The target is a SPOR domain-containing protein from Methyloceanibacter.

Target sequence: MMAQPNMMPVPSIQQPGAAPQQMAAATPAAAPPAAASSYVVQLGSTKSQTDALANFADAQQKYPSLLGSYQPLVRKTDLGPKGTWYRLQVGPLADKDAAYRLCGQLKAKGHGDCLVMAQ

Starting nanobody, numbered sequentially along the chain: QVQLVETGGGLVQAGGSLRLSCVASGGTSSIYIMGWFRQAPGKERDFVAGIYRSDDSIYYQDSVKGRFTISRDNAKNTVYLQMNSLKPEDTAVYYCKASRREGDDGFILETVWGRGTLVTVSS

Predicted structure:
């Protein structure tokens, strides 16, 4: 018999601390920035980490309103006979809609190499 | 390796129309974007239009919306740019671009450019 009795019952003076105890945790209406994102936006790939970082710097200068607040994420991917590649990503983004919005804005400016990826 | 060949450029009077074609060959099943860019004399290469293979999403630069239409024929691995109501400021070398990817993780392997086709719009 756990958890429950809770209930309720009794609000009177004895609205024990049980009634309001979680309220503060449930109040925040604004979504905080995600501490660990489930989404990134991939901007392209290169044969070296140096090229990936240079491409990000160029993209950031070209689209400062879209990319100016991001740091690059460079993920190494080994494709065996096709070689080692470095994927340039930005994030974390808090939700899927934010990732798709960023990607759509980049595509509209001509950066069509743009993929939304879950992590 | 993907190769791109543009055709359809030429000289046209202002107000006229022109249709560009870009034929892709090679490993074309890996292409997920095709599009058009242009470079006017003395300017940087600039985006015109792009089309995603997977869902036919289409994007245009604002200055060409309503005048230019991008379309594709997957059976021929061809992307078209119909250019209507042409203006002298549309004069440029027009380049086809393709982006290819590999794997289910969406990894992008490379971007490929065509040689370009010259469009001249006279007043």
């Amino acid at each position: 018999m756990m958890a429950q009795p809770n209930m309720m019952p009794v609000p009177s003076i004895q609205q024990p601390g049980a009634a309001p105890q979680q309220m503060a945790a449930a109040t925040p209406a604004a979504a905080p920035p995600a501490a660990a994102s489930s989404y990134v936006v991939q901007l392209g790939s290169t044969k070296s980490q140096t090229d990936a970082l240079a491409n990000f710097a160029d993209a950031q200068q070209k689209y400062p309103s879209l990319l100016g607040s991001y740091q690059p994420l460079v993920r190494k991917t080994d494709l065996g006979p096709k070689g080692t590649w470095y994927r340039l990503q930005v994030g974390p983004l808090a939700d899927k809609d934010a990732a798709y919005r960023l990607c759509g804005q980049l595509k509209a400016k001509g950066h069509g190499d743009c993929l939304v990826m879950a992590q | 390796q993907v190769q791109l060949v543009e055709t359809g450029g030429g000289l046209v009077q202002a107000g006229g129309s022109l249709r560009l074609s870009c034929v892709a060959s090679g490993g074309t099943s890996s292409i997920y974007i095709m599009g058009w860019f242009r470079q006017a004399p003395g300017k940087e290469r600039d985006f015109v239009a792009g089309i995603y293979r997977s869902d036919d999403s289409i994007y245009y630069q604002d200055s060409v919306k309503g005048r230019f239409t991008i379309s594709r024929d997957n059976a021929k691995n061809t992307v078209y740019l119909q250019m209507n109501s042409l203006k002298p400021e549309d004069t440029a070398v027009y380049y086809c671009k393709a982006s290819r990817r590999e794997g289910d993780d969406g990894f992008i392997l490379e971007t490929v450019w065509g040689r370009g086709t010259l469009v001249t719009v006279s007043s």

All structures and outcomes here are a model's predictions, plausible but untested by experiment.

Problem: In the binder's CDR3, Leu109 rests against target Trp85, and Thr111 hydrogen-bonds to target Asp113. What does L109H/T111V do?

Solution: The mutant is predicted to bind far better and becomes the current lead. His109 meets target Gly44 and Ser45 and hydrogen-bonds to Asp113, which Val111 only grazes. Histidine may suit this polar patch by both packing and bonding, though the two changes are not tested separately.

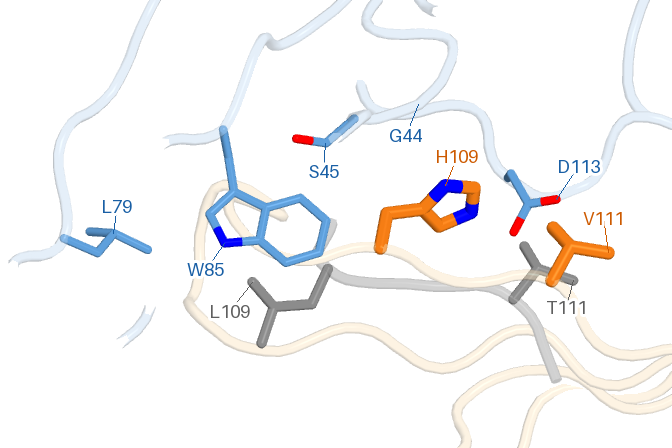
L109H/T111V with target Gly44, Ser45, Leu79, Trp85 and Asp113, showing old side chains in gray, new ones in orange and target residues in blue. Only one of the repeated predictions is pictured each time, with dashes for its possible hydrogen bonds; some don't hold up in repeat predictions, and the text doesn't count them.

Problem: Binder Ser54 has no steady contact, Arg101 touches target Leu115, Gly106 bonds through its backbone to target Gln42, and His109 holds target Asp113. How does S54G/R101L/G106I/H109L fare?

Solution: It is computed to be strongly unfavorable. The binder shifts, Leu101 scarcely reaches Leu115, and Ile106 loses Gln42. Leu109 touches Asp113 and Leu115, but its side chain cannot hydrogen-bond, so lost polar contacts are a likely cause.

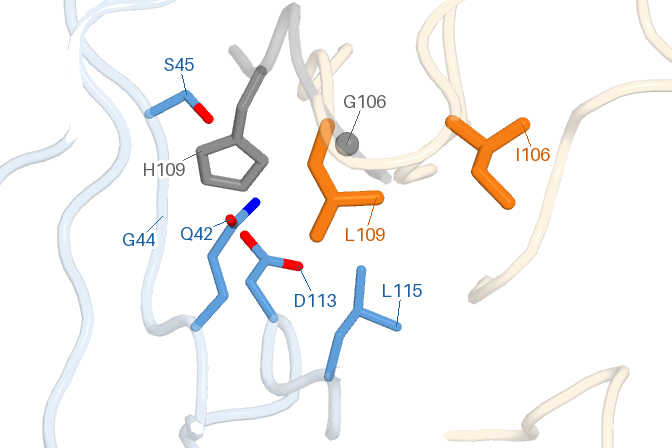
H109L/G106I with target Gln42, Gly44, Ser45, Asp113 and Leu115.

Problem: CDR3's Phe107 lies against target Thr77 and Arg87, its backbone bonded to target Ser45. What follows from F107Q?

Solution: This change is predicted to be beneficial and is kept. Gln107 retains the Ser45 bond and touches target Thr77 and Leu79, while binder Asp105 moves its backbone bond from target Gln42 to Arg87. A flexible polar side chain may fit these strands more comfortably than a ring.

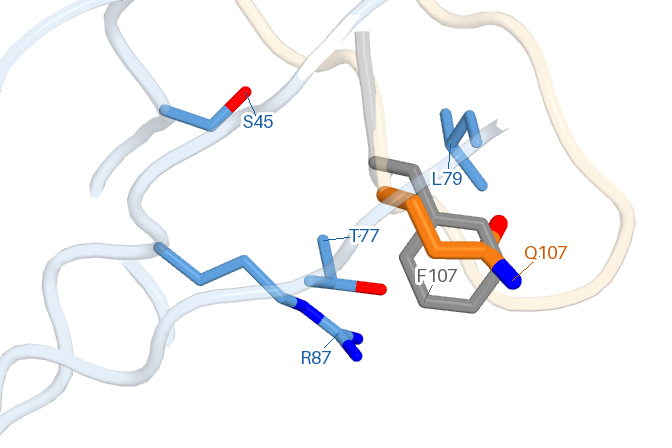
F107Q with target Ser45, Thr77, Leu79 and Arg87.

Problem: CDR2's Tyr52 touches target Lys107 and bonds to the backbone of target Gly112. In CDR3, Lys97 and Arg100 only brush the target, while Arg101 engages its Leu115 and Asp113 backbone. What about Y52I/K97L/R100K/R101E?

Solution: The mutant is predicted to bind far worse, with no reliable placement. Possibly Ile52 cannot replace the tyrosine's hydrogen bond, and Glu101 is repelled by Asp113.

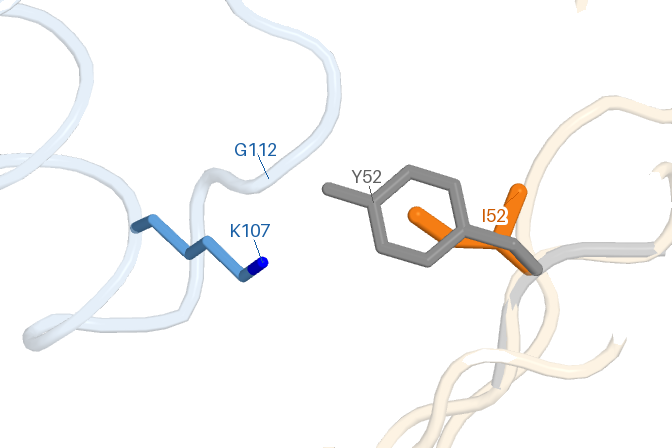
Y52I laid onto the earlier pose, with target Lys107 and Gly112.

Problem: Binder Tyr52 and Tyr59 both meet target Lys107 and Gly112, Arg100 skims target Trp85, and His109 bonds to target Gln42, Ser45 and Asp113. What comes of Y52K/Y59P/R100S/H109R?

Solution: These changes are predicted to be highly deleterious, and the binder's position becomes uncertain. Lys52 may repel Lys107, proline may distort the binder's strand, and arginine may be too long for histidine's niche.

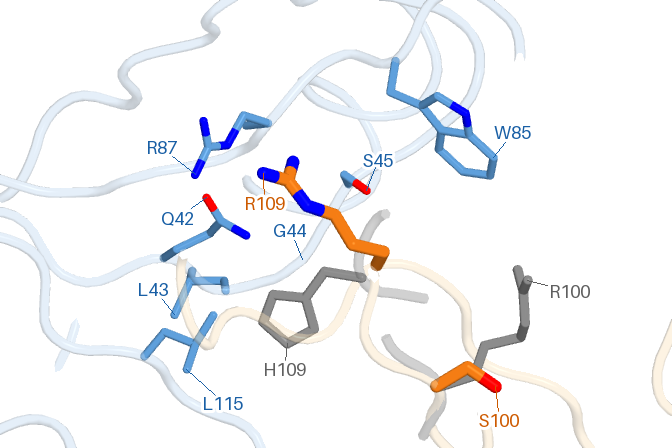
H109R/R100S on the earlier pose, with target residues including Gln42, Ser45 and Trp85.

Problem: CDR2's Asp55 makes no lasting contact with the target. How does D55Y compare with the current lead?

Solution: It is computed to be very unfavorable. Tyr55 makes no lasting contact either, so the contacts do not explain the result.

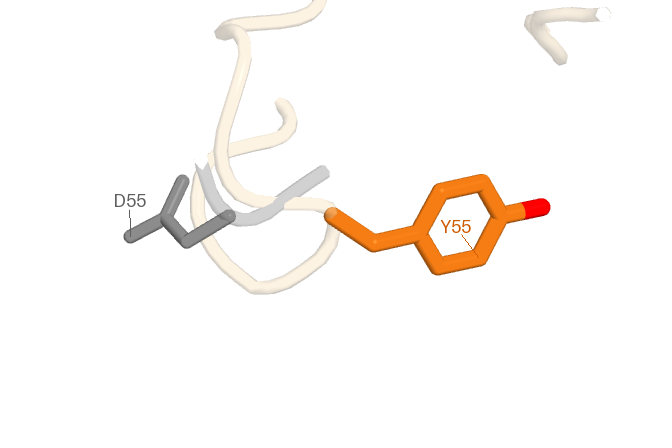
D55Y, with the old binder laid onto the new pose and no target residue near enough to draw.

Problem: Binder Tyr32 and Val111 graze target Gly112 and Asp113 respectively, Tyr59 leans on target Lys107, and His109 sits along target Gln42 to Ser45. What does Y32F/Y59L/H109Y/V111P do?

Solution: Much worse binding is predicted, with no dependable pose. Tyrosine may crowd the histidine's site, or proline may bend CDR3, but neither is tested alone.

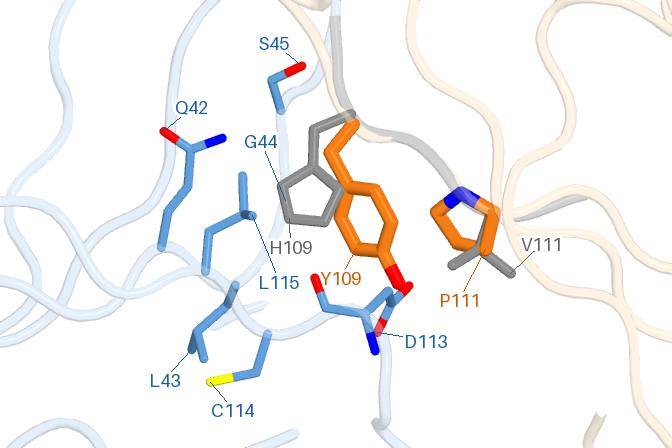
H109Y/V111P on the earlier pose, with target Gln42 to Ser45 and Asp113 to Leu115.

Problem: CDR1's Ile33 touches target Gly112 and Asp113, while binder Ser29, Asp55 and Asp104 have no steady partners. What is the effect of S29F/I33S/D55S/D104A?

Solution: The mutant is predicted to bind better and becomes the current lead. Ser33 just reaches Asp113, Ala104 brushes target Leu115, and Phe29 and Ser55 lack steady contacts. Binder Phe47 and Tyr59 gain target Ala108, and Tyr52 moves its hydrogen bond to the backbone of target Lys107. A smaller residue 33 may let the binder settle against this helix, though any of the changes could contribute.

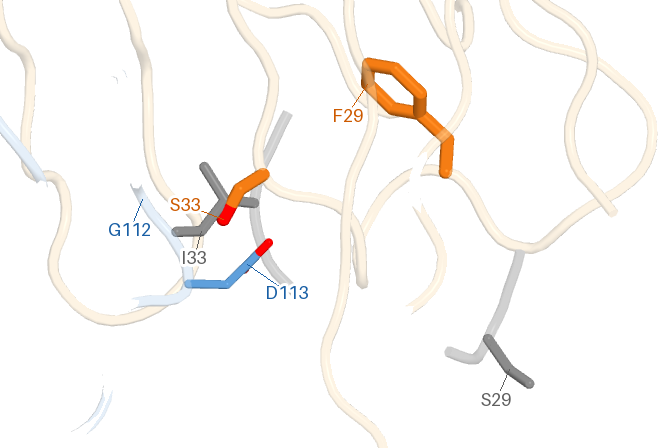
I33S/S29F with target Gly112 and Asp113.

Problem: CDR3's Ser99 now hydrogen-bonds to target Asp113. What happens with S99D?

Solution: The change is predicted to be strongly deleterious. The pose moves, Asp99 hardly meets Asp113, and binder His109 loses its bond to that residue too. Replacing a hydrogen-bond donor with a second negative charge probably pushes the partners apart.

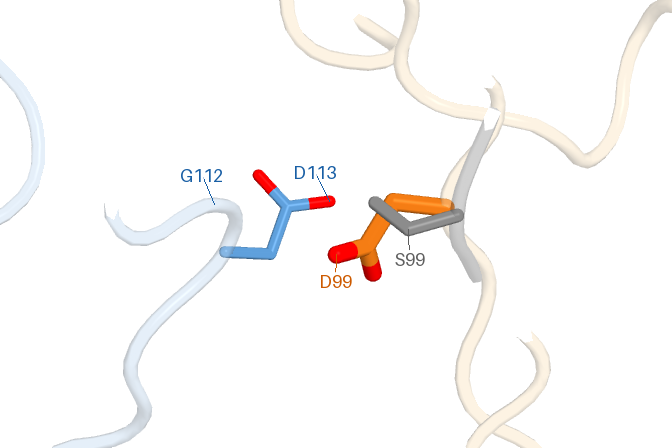
S99D with target Gly112 and Asp113.

Problem: Binder Ser33 grazes target Asp113, Ser99 bonds to it, Tyr52 holds target Lys107, and Ile108 nestles among target Leu79, Lys82 and Trp85. How does S33R/Y52D/S99K/I108M fare?

Solution: It is predicted to bind far worse and finds no convincing pose. Positive charges near Asp113 look attractive, but these may be too bulky, and Asp52 gives up the aromatic ring.

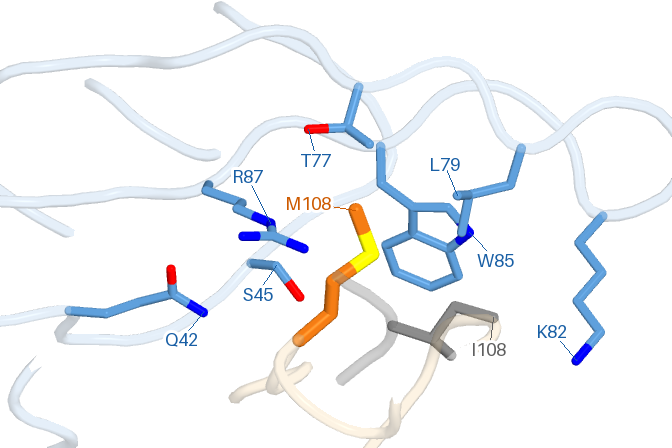
I108M with target residues including Leu79, Lys82 and Trp85.

Problem: In CDR3, Glu102 forms a salt bridge with target Lys82, Asp105 meets target Gln42 and Met117, Ile108 covers target Leu79 and Trp85, and His109 bonds to target Ser45 and Asp113. What about E102V/D105G/I108E/H109V?

Solution: The combination is computed to be highly unfavorable, leaving the new contacts unresolved. Valines can supply neither the salt bridge nor histidine's side-chain bonds, and Glu108 probably suits the greasy patch poorly.

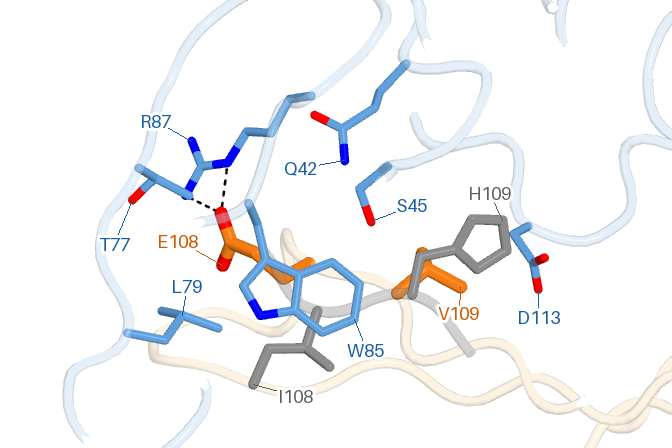
I108E/H109V with target residues including Ser45, Leu79, Trp85 and Asp113.

Problem: CDR3's Arg100 makes only glancing contact with target Asp113. What does R100I do?

Solution: This mutant is predicted to bind much worse and cannot be placed with confidence. So slight a contact hardly explains that, although arginine may support the loop's shape or offset nearby negative charge.

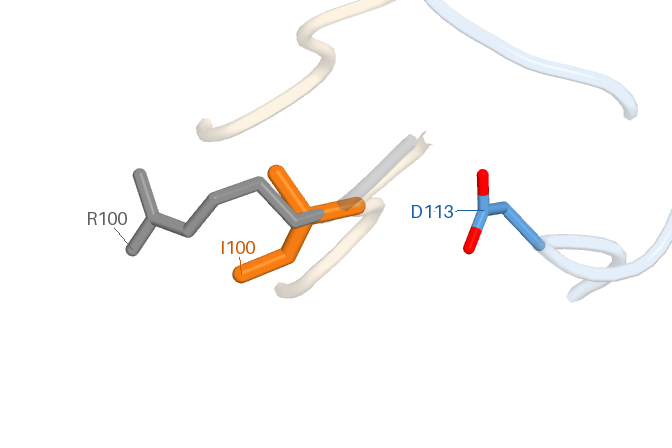
R100I on the earlier pose, with target Asp113.

Problem: Binder Tyr59 lies on target Lys107 and Ala108, Ser99 and Arg101 bond to target Asp113, and Asp105 touches target Gln42 and Met117. What follows from Y59W/S99G/R101I/D105S?

Solution: The changes are predicted to be very deleterious, and no trustworthy pose emerges. Gly99 and Ile101 lack side-chain donors for Asp113, which may matter, as may tryptophan's bulk against the helix.

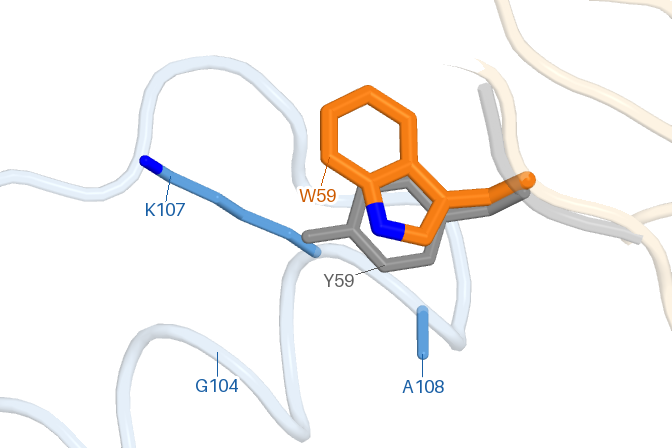
Y59W on the earlier pose, with target Gly104, Lys107 and Ala108.

Problem: In CDR3, Ala104 skims target Leu115, Gly106 bonds to target Gln42, Gln107 meets target Ser45 and Thr77, and Ile108 touches target Leu79, Lys82 and Trp85. How does A104W/G106R/Q107Y/I108V compare?

Solution: It is computed to be strongly unfavorable. Arg106 gains Leu115, and Tyr107 gains target Leu79 and Arg87. However, Trp104 finds no steady partner, Val108 loses Leu79, and binder Asp105 trades target Gln42 and Met117 for a salt bridge with Lys82. The bulkier loop may fit less well despite its new contacts.

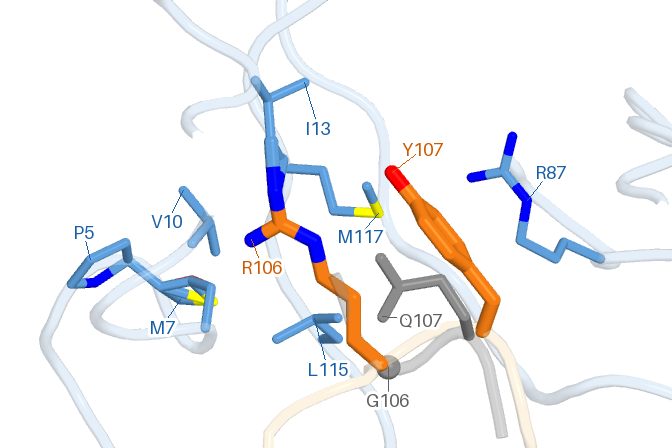
Q107Y/G106R, with the old binder laid onto the new pose and target residues including Arg87, Leu115 and Met117.

Problem: Binder Tyr52 and Tyr59 both contact target Lys107, Ser99 bonds to target Asp113, and Asp105 meets target Gln42 and Met117. What comes of Y52F/Y59H/S99N/D105F?

Solution: Far worse binding is predicted, with no well-defined pose. Losing Tyr52's hydroxyl or enlarging Ser99 may disrupt hydrogen bonds, but the changes cannot be judged individually.

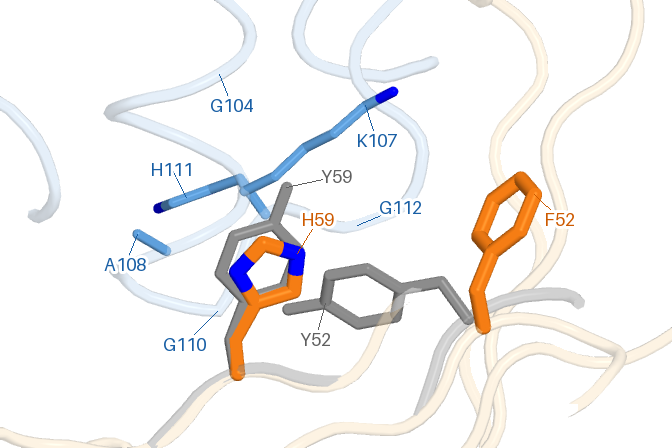
Y52F/Y59H on the earlier pose, with target residues including Lys107, Ala108 and Gly112.

The best design carries S29F/I33S/D55S/D104A/F107Q/L109H/T111V and is predicted to bind far better than the starting nanobody, with a confidently modelled interface.

Final sequence: QVQLVETGGGLVQAGGSLRLSCVASGGTFSIYSMGWFRQAPGKERDFVAGIYRSSDSIYYQDSVKGRFTISRDNAKNTVYLQMNSLKPEDTAVYYCKASRREGADGQIHEVVWGRGTLVTVSS

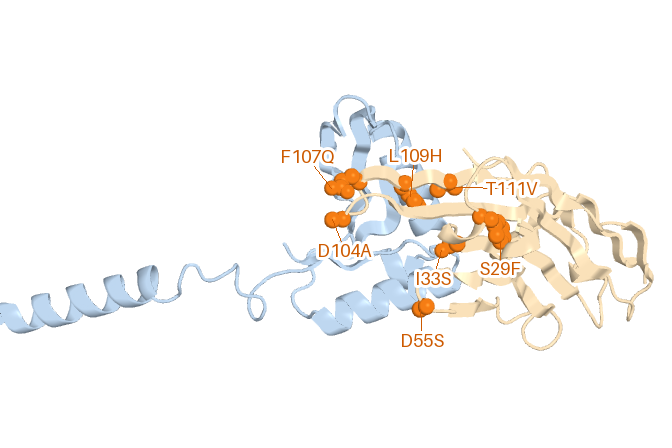
The final complex, with the target pale blue, the binder pale orange and side chains that differ from the start as orange spheres.

The predictions favor a binder that surrounds target Asp113 with hydrogen-bond donors: a small serine at 99, arginine at 101, and histidine at 109, which also reaches target Ser45. The binder's backbone from 105 to 107 bonds to target Gln42 and Ser45, with glutamine preferred to phenylalanine at 107. Hydrophobic Ile108 covers target Leu79 and Trp85, and acidic Glu102 pairs with target Lys82. The binder's aromatic Phe37, Phe47, Tyr52 and Tyr59 line the target's helix end and loop from Lys107 to Gly112.

Single changes argue against aspartate at binder position 99, isoleucine at 100 and tyrosine at 55, so even positions with little or no contact can matter. Less directly, the combined changes argue against replacing His109 or the CDR2 tyrosines at 52 and 59, putting a charge at 108, or loading positions 104 to 107 with bulky side chains.